Designing a minibinder against an Actinomycetes transcriptional repressor

Target sequence: MTDVSLNEQLRARGLRVTSARAQVLESVQQLEHCTPEQIYQHVGQDSPSLNITTVYRTLDLLEELGLIGHTHLGHRAPVYHLTEDQHLHVVCHRCESVISAEPSVLTDVVATMEREHGFRVDVGHVTLSGECASCRASSH

Starting binder: GPFDFLGMSLDEVIREVDHDNNEYAAHDIMMYLFRRRDAADGGDVRFTRDEIELGRYVARRFPEFRQLYRYIFPNAQ

This is the structural model for those sequences.
Amino acid sequence: MTDVSLNEQLRARGLRVTSARAQVLESVQQLEHCTPEQIYQHVGQDSPSLNITTVYRTLDLLEELGLIGHTHLGHRAPVYHLTEDQHLHVVCHRCESVISAEPSVLTDVVATMEREHGFRVDVGHVTLSGECASCRASSH
Amino acid sequence: GPFDFLGMSLDEVIREVDHDNNEYAAHDIMMYLFRRRDAADGGDVRFTRDEIELGRYVARRFPEFRQLYRYIFPNAQ
């Protein structure tokens, strides 16, 4: 699936599929939510001579092609994911725990903002903050 | 010239990096510097003194960027 999509998009731009490009994309798919360091270590299992700069170049290319995106979770390093694997992140402001929810949780919000305000919500840049059940139970 | 990253002074950027071990800020800084070096494709890139110092500071604070720092600034002393 991803190999066919990558090949088609690269060829449309006059680019070639390389083993590094395929390995990085496969790593993002397998790891689901991963930092560049985690990707580097994962690709290095099969390609130990791969430079970290190749990982960063490839991530930039794959993101430009629309195959992956990245998310920032507070002050943590960015995590990369396939474009179709975008999740809504809900962060507890007390213990910093994170819930990863399906973007469909926002469906009614998106519809309301469009209907009532003509505002198109970018669900990929929504993060919710609040207090998790554990913190609420032990609050005070 | 005067340092200005996202409308911030060098000291303000360093404080942002240090606050709560801010890997997000560190990553954004290093990616900004990396993209400028990589876009030159082997040509010369003029980094200001403050940009060089910032890259060095981030690479010292976050060792995972050490290889990237050396690529960006191969001749830094």

All structures and changes in binding described here are computer predictions, not laboratory measurements.

1. The first mutant carries Glu23Lys and Phe34Tyr in the binder's helix 2, with Glu64Thr and Gln67Glu in helix 4. The starting binder, our template for now, has no reliable placement on the target, so the old residues have no assignable partners. Following these swaps, the predicted complex is less stable. The mutant has no clear placement either, and no swap can be singled out.

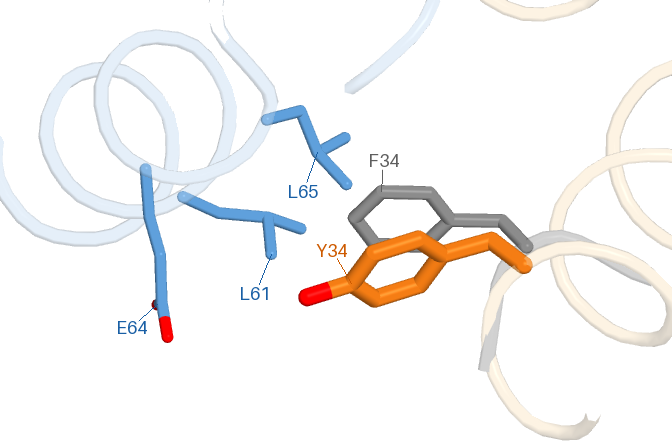
Phe34Tyr near target Leu61, Glu64 and Leu65, with the old binder overlaid on the new pose, the old side chain in gray, the new in orange and target residues in blue. Each close-up shows one of several predicted models, with close polar atoms joined by dashes; the description keeps to bonds found in a majority of the models.

2. Leu68Tyr puts a larger, aromatic side chain in helix 4, where the leucine has no known partner. Its predicted effect on binding is negative. The binder remains unplaced, so contacts cannot tell us why.

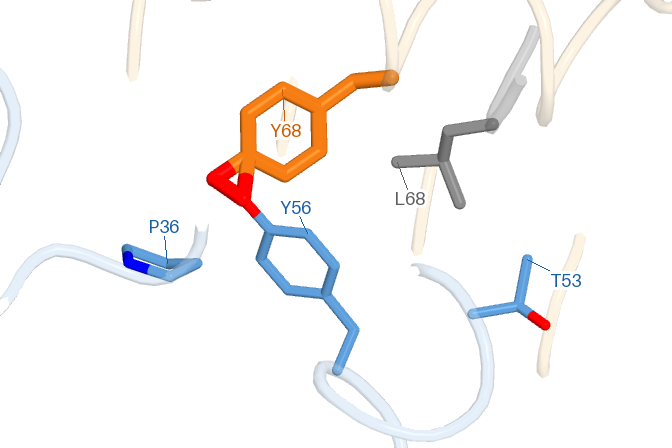
Leu68Tyr with target Pro36, Thr53 and Tyr56.

3. His19Arg replaces a loop histidine, also without known partners, with a long, positively charged side chain. The modelled interface is plausibly as stable as before. No definite binding mode emerges, and we keep the template.

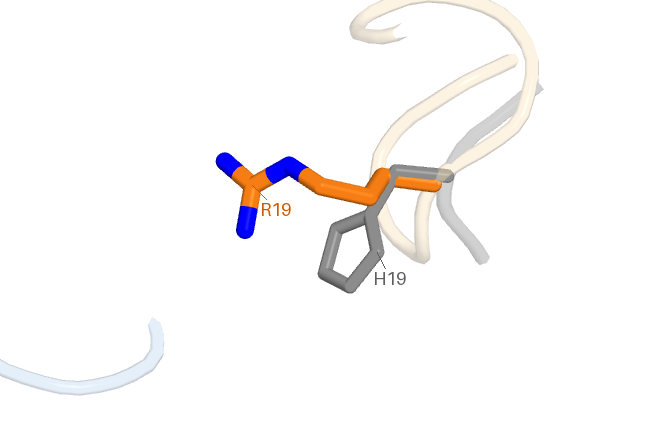
His19Arg, with the old binder overlaid on the new pose and no target residue near enough to draw.

4. Next come Glu23Arg and Tyr24Met in helix 2, with Phe65Ala and Leu68Phe in helix 4, all at positions whose contacts are still undefined. The takeaway is that predicted binding deteriorates. A charge is reversed, two rings are removed and another is added, and without a trustworthy pose their effects cannot be separated.

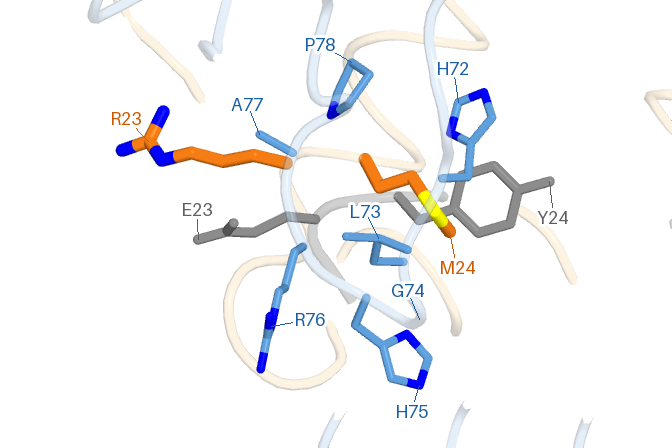
Tyr24Met and Glu23Arg beside the target stretch from His72 to Pro78.

5. Asn21Asp adds a negative charge to a loop, while Arg35Lys keeps the positive one in helix 2. Neither old residue has an established contact. Following the pair, the computed complex is less stable. The docking is still uncertain and offers no explanation.

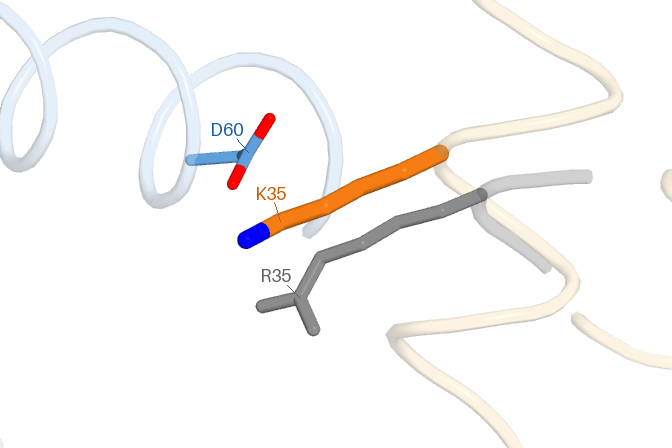
Arg35Lys with target Asp60.

6. Phe34Leu trims a ring from helix 2, and Gln67Glu makes an amide in helix 4 acidic, again at positions with no defined partners. The predicted effect on binding is neutral. This mutant also fails to settle on the target, so it says little about either site.

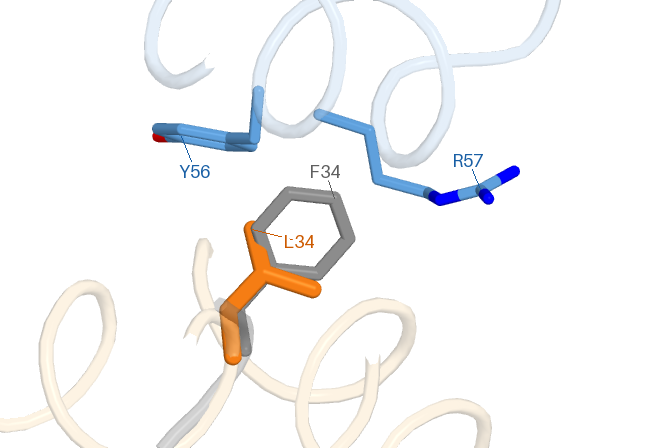
Phe34Leu near target Tyr56 and Arg57, with the old binder overlaid on the new pose.

7. This mutant combines Asn22Tyr in a loop, Tyr24Leu in helix 2, and Gln67Ile and Leu68Phe in helix 4. What the old residues touch is unknown. The modelled interface is plausibly less stable. The extra hydrophobic surface brings no definite pose, and the starting binder remains the template.

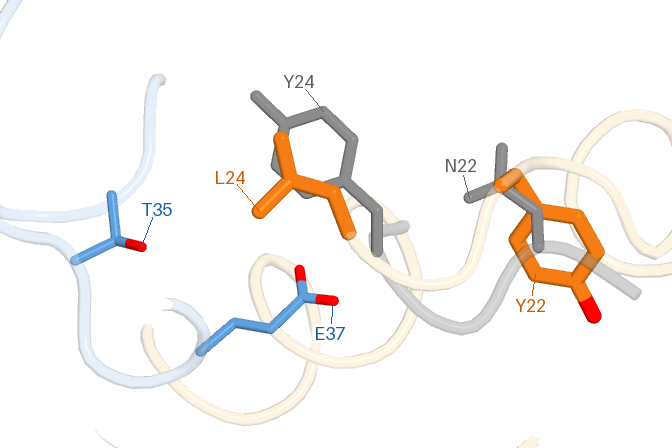
Tyr24Leu and Asn22Tyr near target Thr35 and Glu37, with the old binder overlaid on the new pose.

8. Tyr57His puts a smaller, more polar ring in helix 3, where the tyrosine has no identifiable partner. Here the takeaway is that predicted binding improves, and the mutant becomes the template. The binder now has a defined place on the target, yet its His57 makes no consistent contact there. The benefit may be indirect, perhaps through how the binder's helices sit together, but the contacts do not explain it.

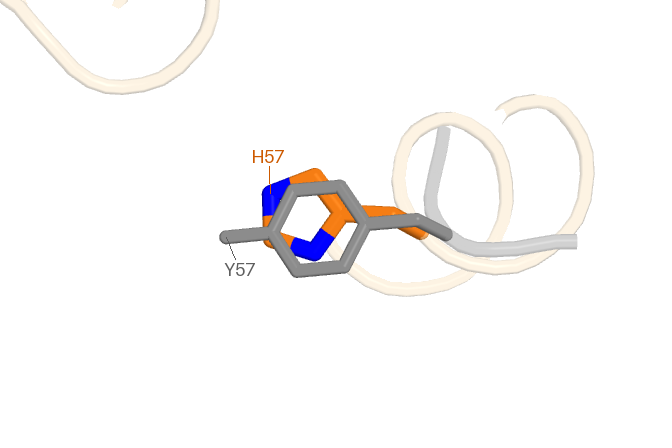
Tyr57His, with no target residue near enough to draw.

9. Glu23Asp is paired with Gln67Glu. In the template, Glu23 lies against target Arg76 and Ala77, with a backbone-to-backbone hydrogen bond to target His75 and another hydrogen bond to the backbone of Ala77. Gln67 rests on target Ile52. Following these swaps, the predicted complex is far less stable, and the defined pose is lost. The shorter aspartate may hold its charge awkwardly close to the target loop, though the two swaps are not tested separately.

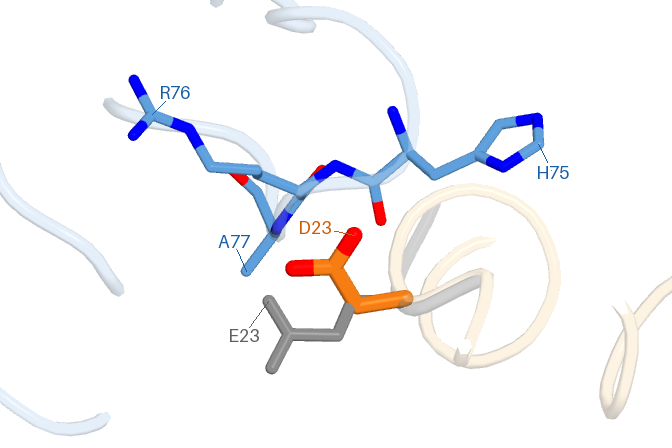
Glu23Asp with target His75, Arg76 and Ala77, the mutant overlaid on the earlier design's pose.

10. Phe34Ile changes a helix 2 ring that lies across target Thr53, Tyr56 and Arg57. The predicted effect on binding is strongly negative. The binder again loses its placement. Isoleucine is still hydrophobic, but it branches right next to the backbone, and that shape probably fits poorly against the target helix.

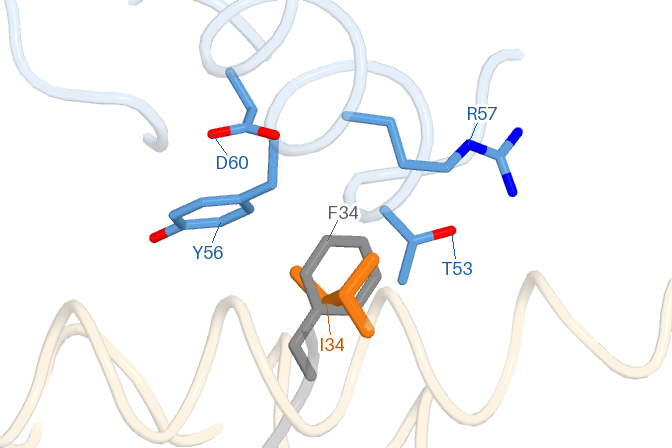
Phe34Ile with target Thr53, Tyr56, Arg57 and Asp60.

11. Phe34Leu is combined with Arg66Ala, Gln67Glu and Leu68Met in helix 4. Phe34 covers target Thr53, Tyr56 and Arg57, Gln67 touches target Ile52, Leu68 touches target Tyr56, and Arg66 has no regular partner. The modelled interface is plausibly more stable, and all four swaps enter the template. Leu34 keeps only Thr53, while Met68 spans Thr53 and Tyr56. Glu67 lies against target Asn51 and hydrogen-bonds to Thr53, and Ala66 stays out of contact. Elsewhere, binder Tyr24 gains packing and a hydrogen bond with target His70, binder His27 meets Tyr56, and binder Asp38 stops packing on Arg57. A smaller residue at 34 and a flexible one at 68 may let the helices reseat, though no single swap can take the credit.

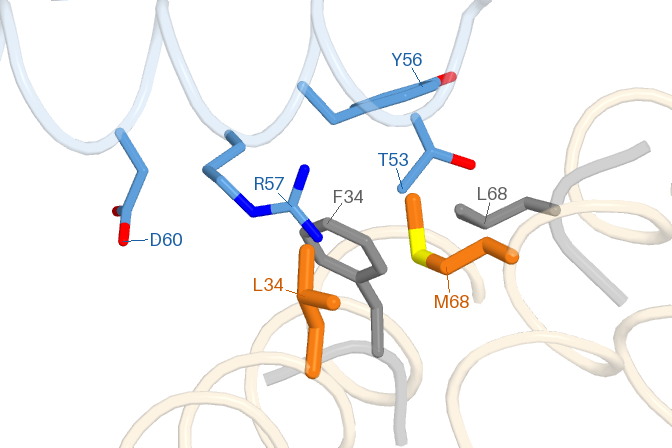
Phe34Leu and Leu68Met with target Thr53, Tyr56, Arg57 and Asp60.

12. Glu64Ile replaces an acid in helix 4 that only grazes target Ile52 and Tyr56. The takeaway is that predicted binding improves, and Ile64 is carried forward. It packs against target Ile52 and Glu37. The swap probably helps twice, giving Ile52 a hydrophobic partner and removing a negative charge from near Glu37.

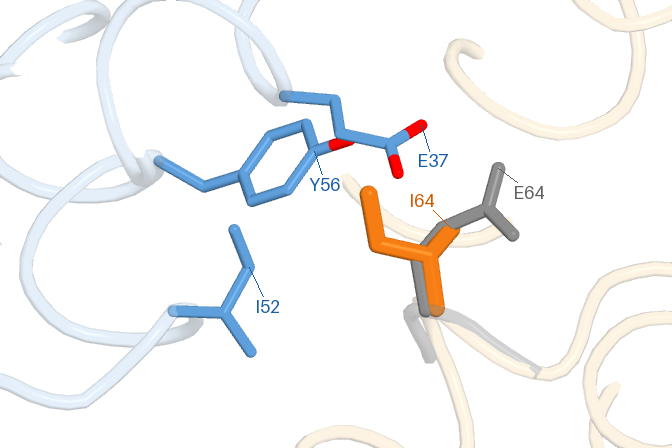
Glu64Ile with target Glu37, Ile52 and Tyr56.

13. Asp28Ala in helix 2 comes with three reversions: Leu34Phe, Ile64Glu and Met68Leu. Asp28 has no lasting contact, Leu34 touches target Thr53, Ile64 meets target Glu37 and Ile52, and Met68 covers target Thr53 and Tyr56. Following these swaps, the predicted complex is far less stable. Phe34 regains Tyr56 and Arg57, but Glu64 merely brushes Glu37, Leu68 keeps only Tyr56, and Ala28 has no partner. Binder Glu23 picks up target Arg76, and binder Tyr71 reaches Thr53 and hydrogen-bonds to Arg57. Meanwhile, binder Tyr24 loses target His70, and binder Asp20 stops packing on target His75. Giving up Ile64 likely accounts for part of the drop, since it helped on its own.

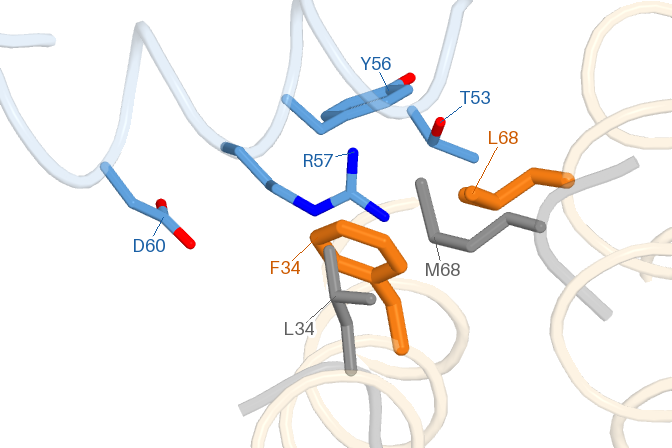
Leu34Phe and Met68Leu with target Thr53, Tyr56, Arg57 and Asp60.

14. Glu23Gln removes the charge from a residue that touches target Ala77 and bonds, backbone to backbone, with target His75. The predicted effect on binding is neutral, so the template stands. Gln23 keeps both contacts and adds packing on target Arg76. The charge appears dispensable, as one might expect when the hydrogen bond comes from the main chain.

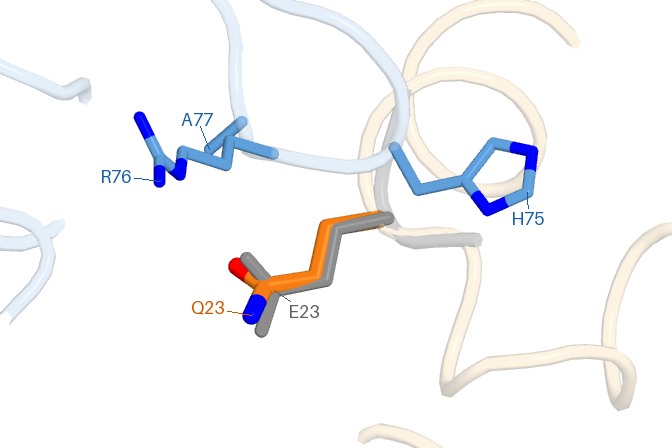
Glu23Gln with target His75, Arg76 and Ala77.

15. Glu23Ala and Asp28Val remove two acids from helix 2. Glu23 has its backbone bond to target His75 and its contact with target Ala77, while Asp28 has no regular partner. The modelled interface is plausibly more stable, and this mutant becomes the template. Ala23 keeps the bond and nestles against both Arg76 and Ala77 of the target. Val28 stays out of contact, and binder Tyr24 loses its packing on target His70. A small, helix-favoring alanine may suit this close approach to the loop, although the valine could contribute indirectly.

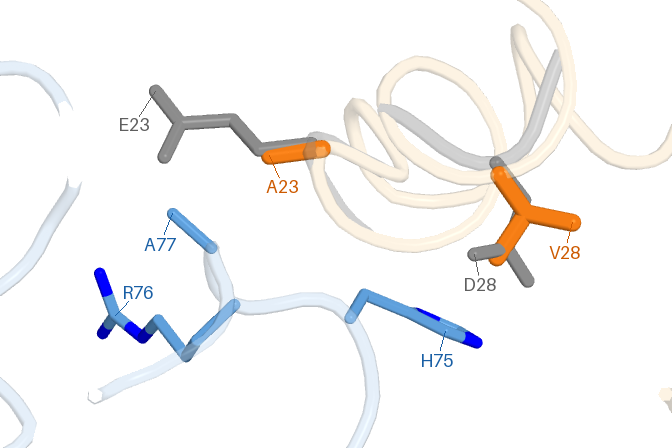
Glu23Ala and Asp28Val with target His75, Arg76 and Ala77.

16. This mutant has His19Arg and Asp20Gly in the loop, Asp38Glu in helix 2 and Met68Leu in helix 4. His19 and Asp20 both lie against target His75, with Asp20 hydrogen-bonded to it. Asp38 forms a salt bridge with target Arg57, and Met68 covers target Thr53 and Tyr56. The takeaway is that predicted binding deteriorates sharply. No reliable pose remains, probably because several anchors are disturbed at once, and we cannot say which matters most.

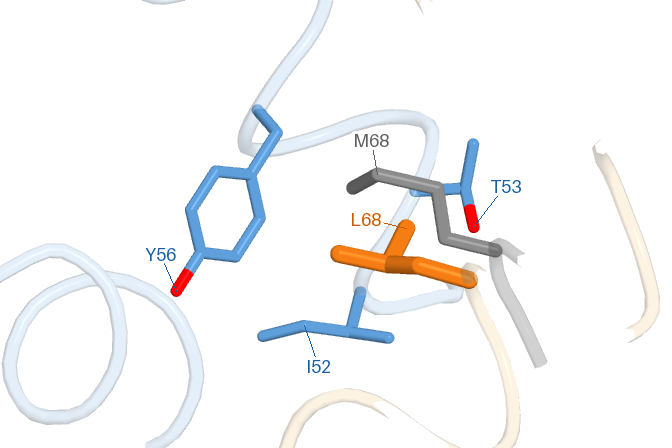
Met68Leu with target Ile52, Thr53 and Tyr56, the mutant overlaid on the earlier design's pose.

The best design overall is mutant 15, which carries Glu23Ala, Asp28Val, Phe34Leu, Tyr57His, Glu64Ile, Arg66Ala, Gln67Glu and Leu68Met. It has a well-defined modelled interface and is predicted to bind far better than the starting binder.

Final binder: GPFDFLGMSLDEVIREVDHDNNAYAAHVIMMYLLRRRDAADGGDVRFTRDEIELGRHVARRFPIFAEMYRYIFPNAQ

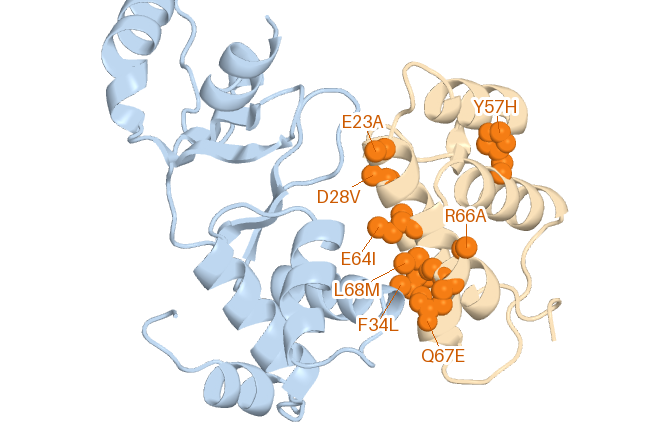
The final complex, with the target in pale blue, the binder in pale orange and side chains that differ from the start as orange spheres.

The predictions favor a binder that covers two patches on this target. On the helical patch, target Ile52, Thr53 and Tyr56 take mostly hydrophobic partners. Binder Ile64 meets Ile52, Leu34 and Met68 meet Thr53, and Met31, Phe65 and Met68 surround Tyr56. At the edges, binder Glu67 lies along target Asn51 and Ile52, and charges are matched, with binder Arg35 paired to target Asp60 and binder Asp38 to target Arg57.

On the target's loop and neighboring strands, the predictions favor a close backbone approach and polar rings. Binder His19, Asp20 and Asn22 gather around target His75, and position 23 bonds to its backbone, for which alanine is enough. Binder Tyr24 hydrogen-bonds to target His70 and packs on His72 and Pro78. Binder His27 links the patches, touching target Tyr56 and Pro78 and hydrogen-bonding to Tyr80. Away from the interface, histidine is favored over tyrosine at binder position 57.

The clearest things to avoid, by these predictions, are isoleucine at binder position 34 and glutamate at 64, near target Glu37. Aspartate at 23, a return to leucine at 68 and changes to the residues around target His75 also call for caution, though that evidence comes only from combined swaps.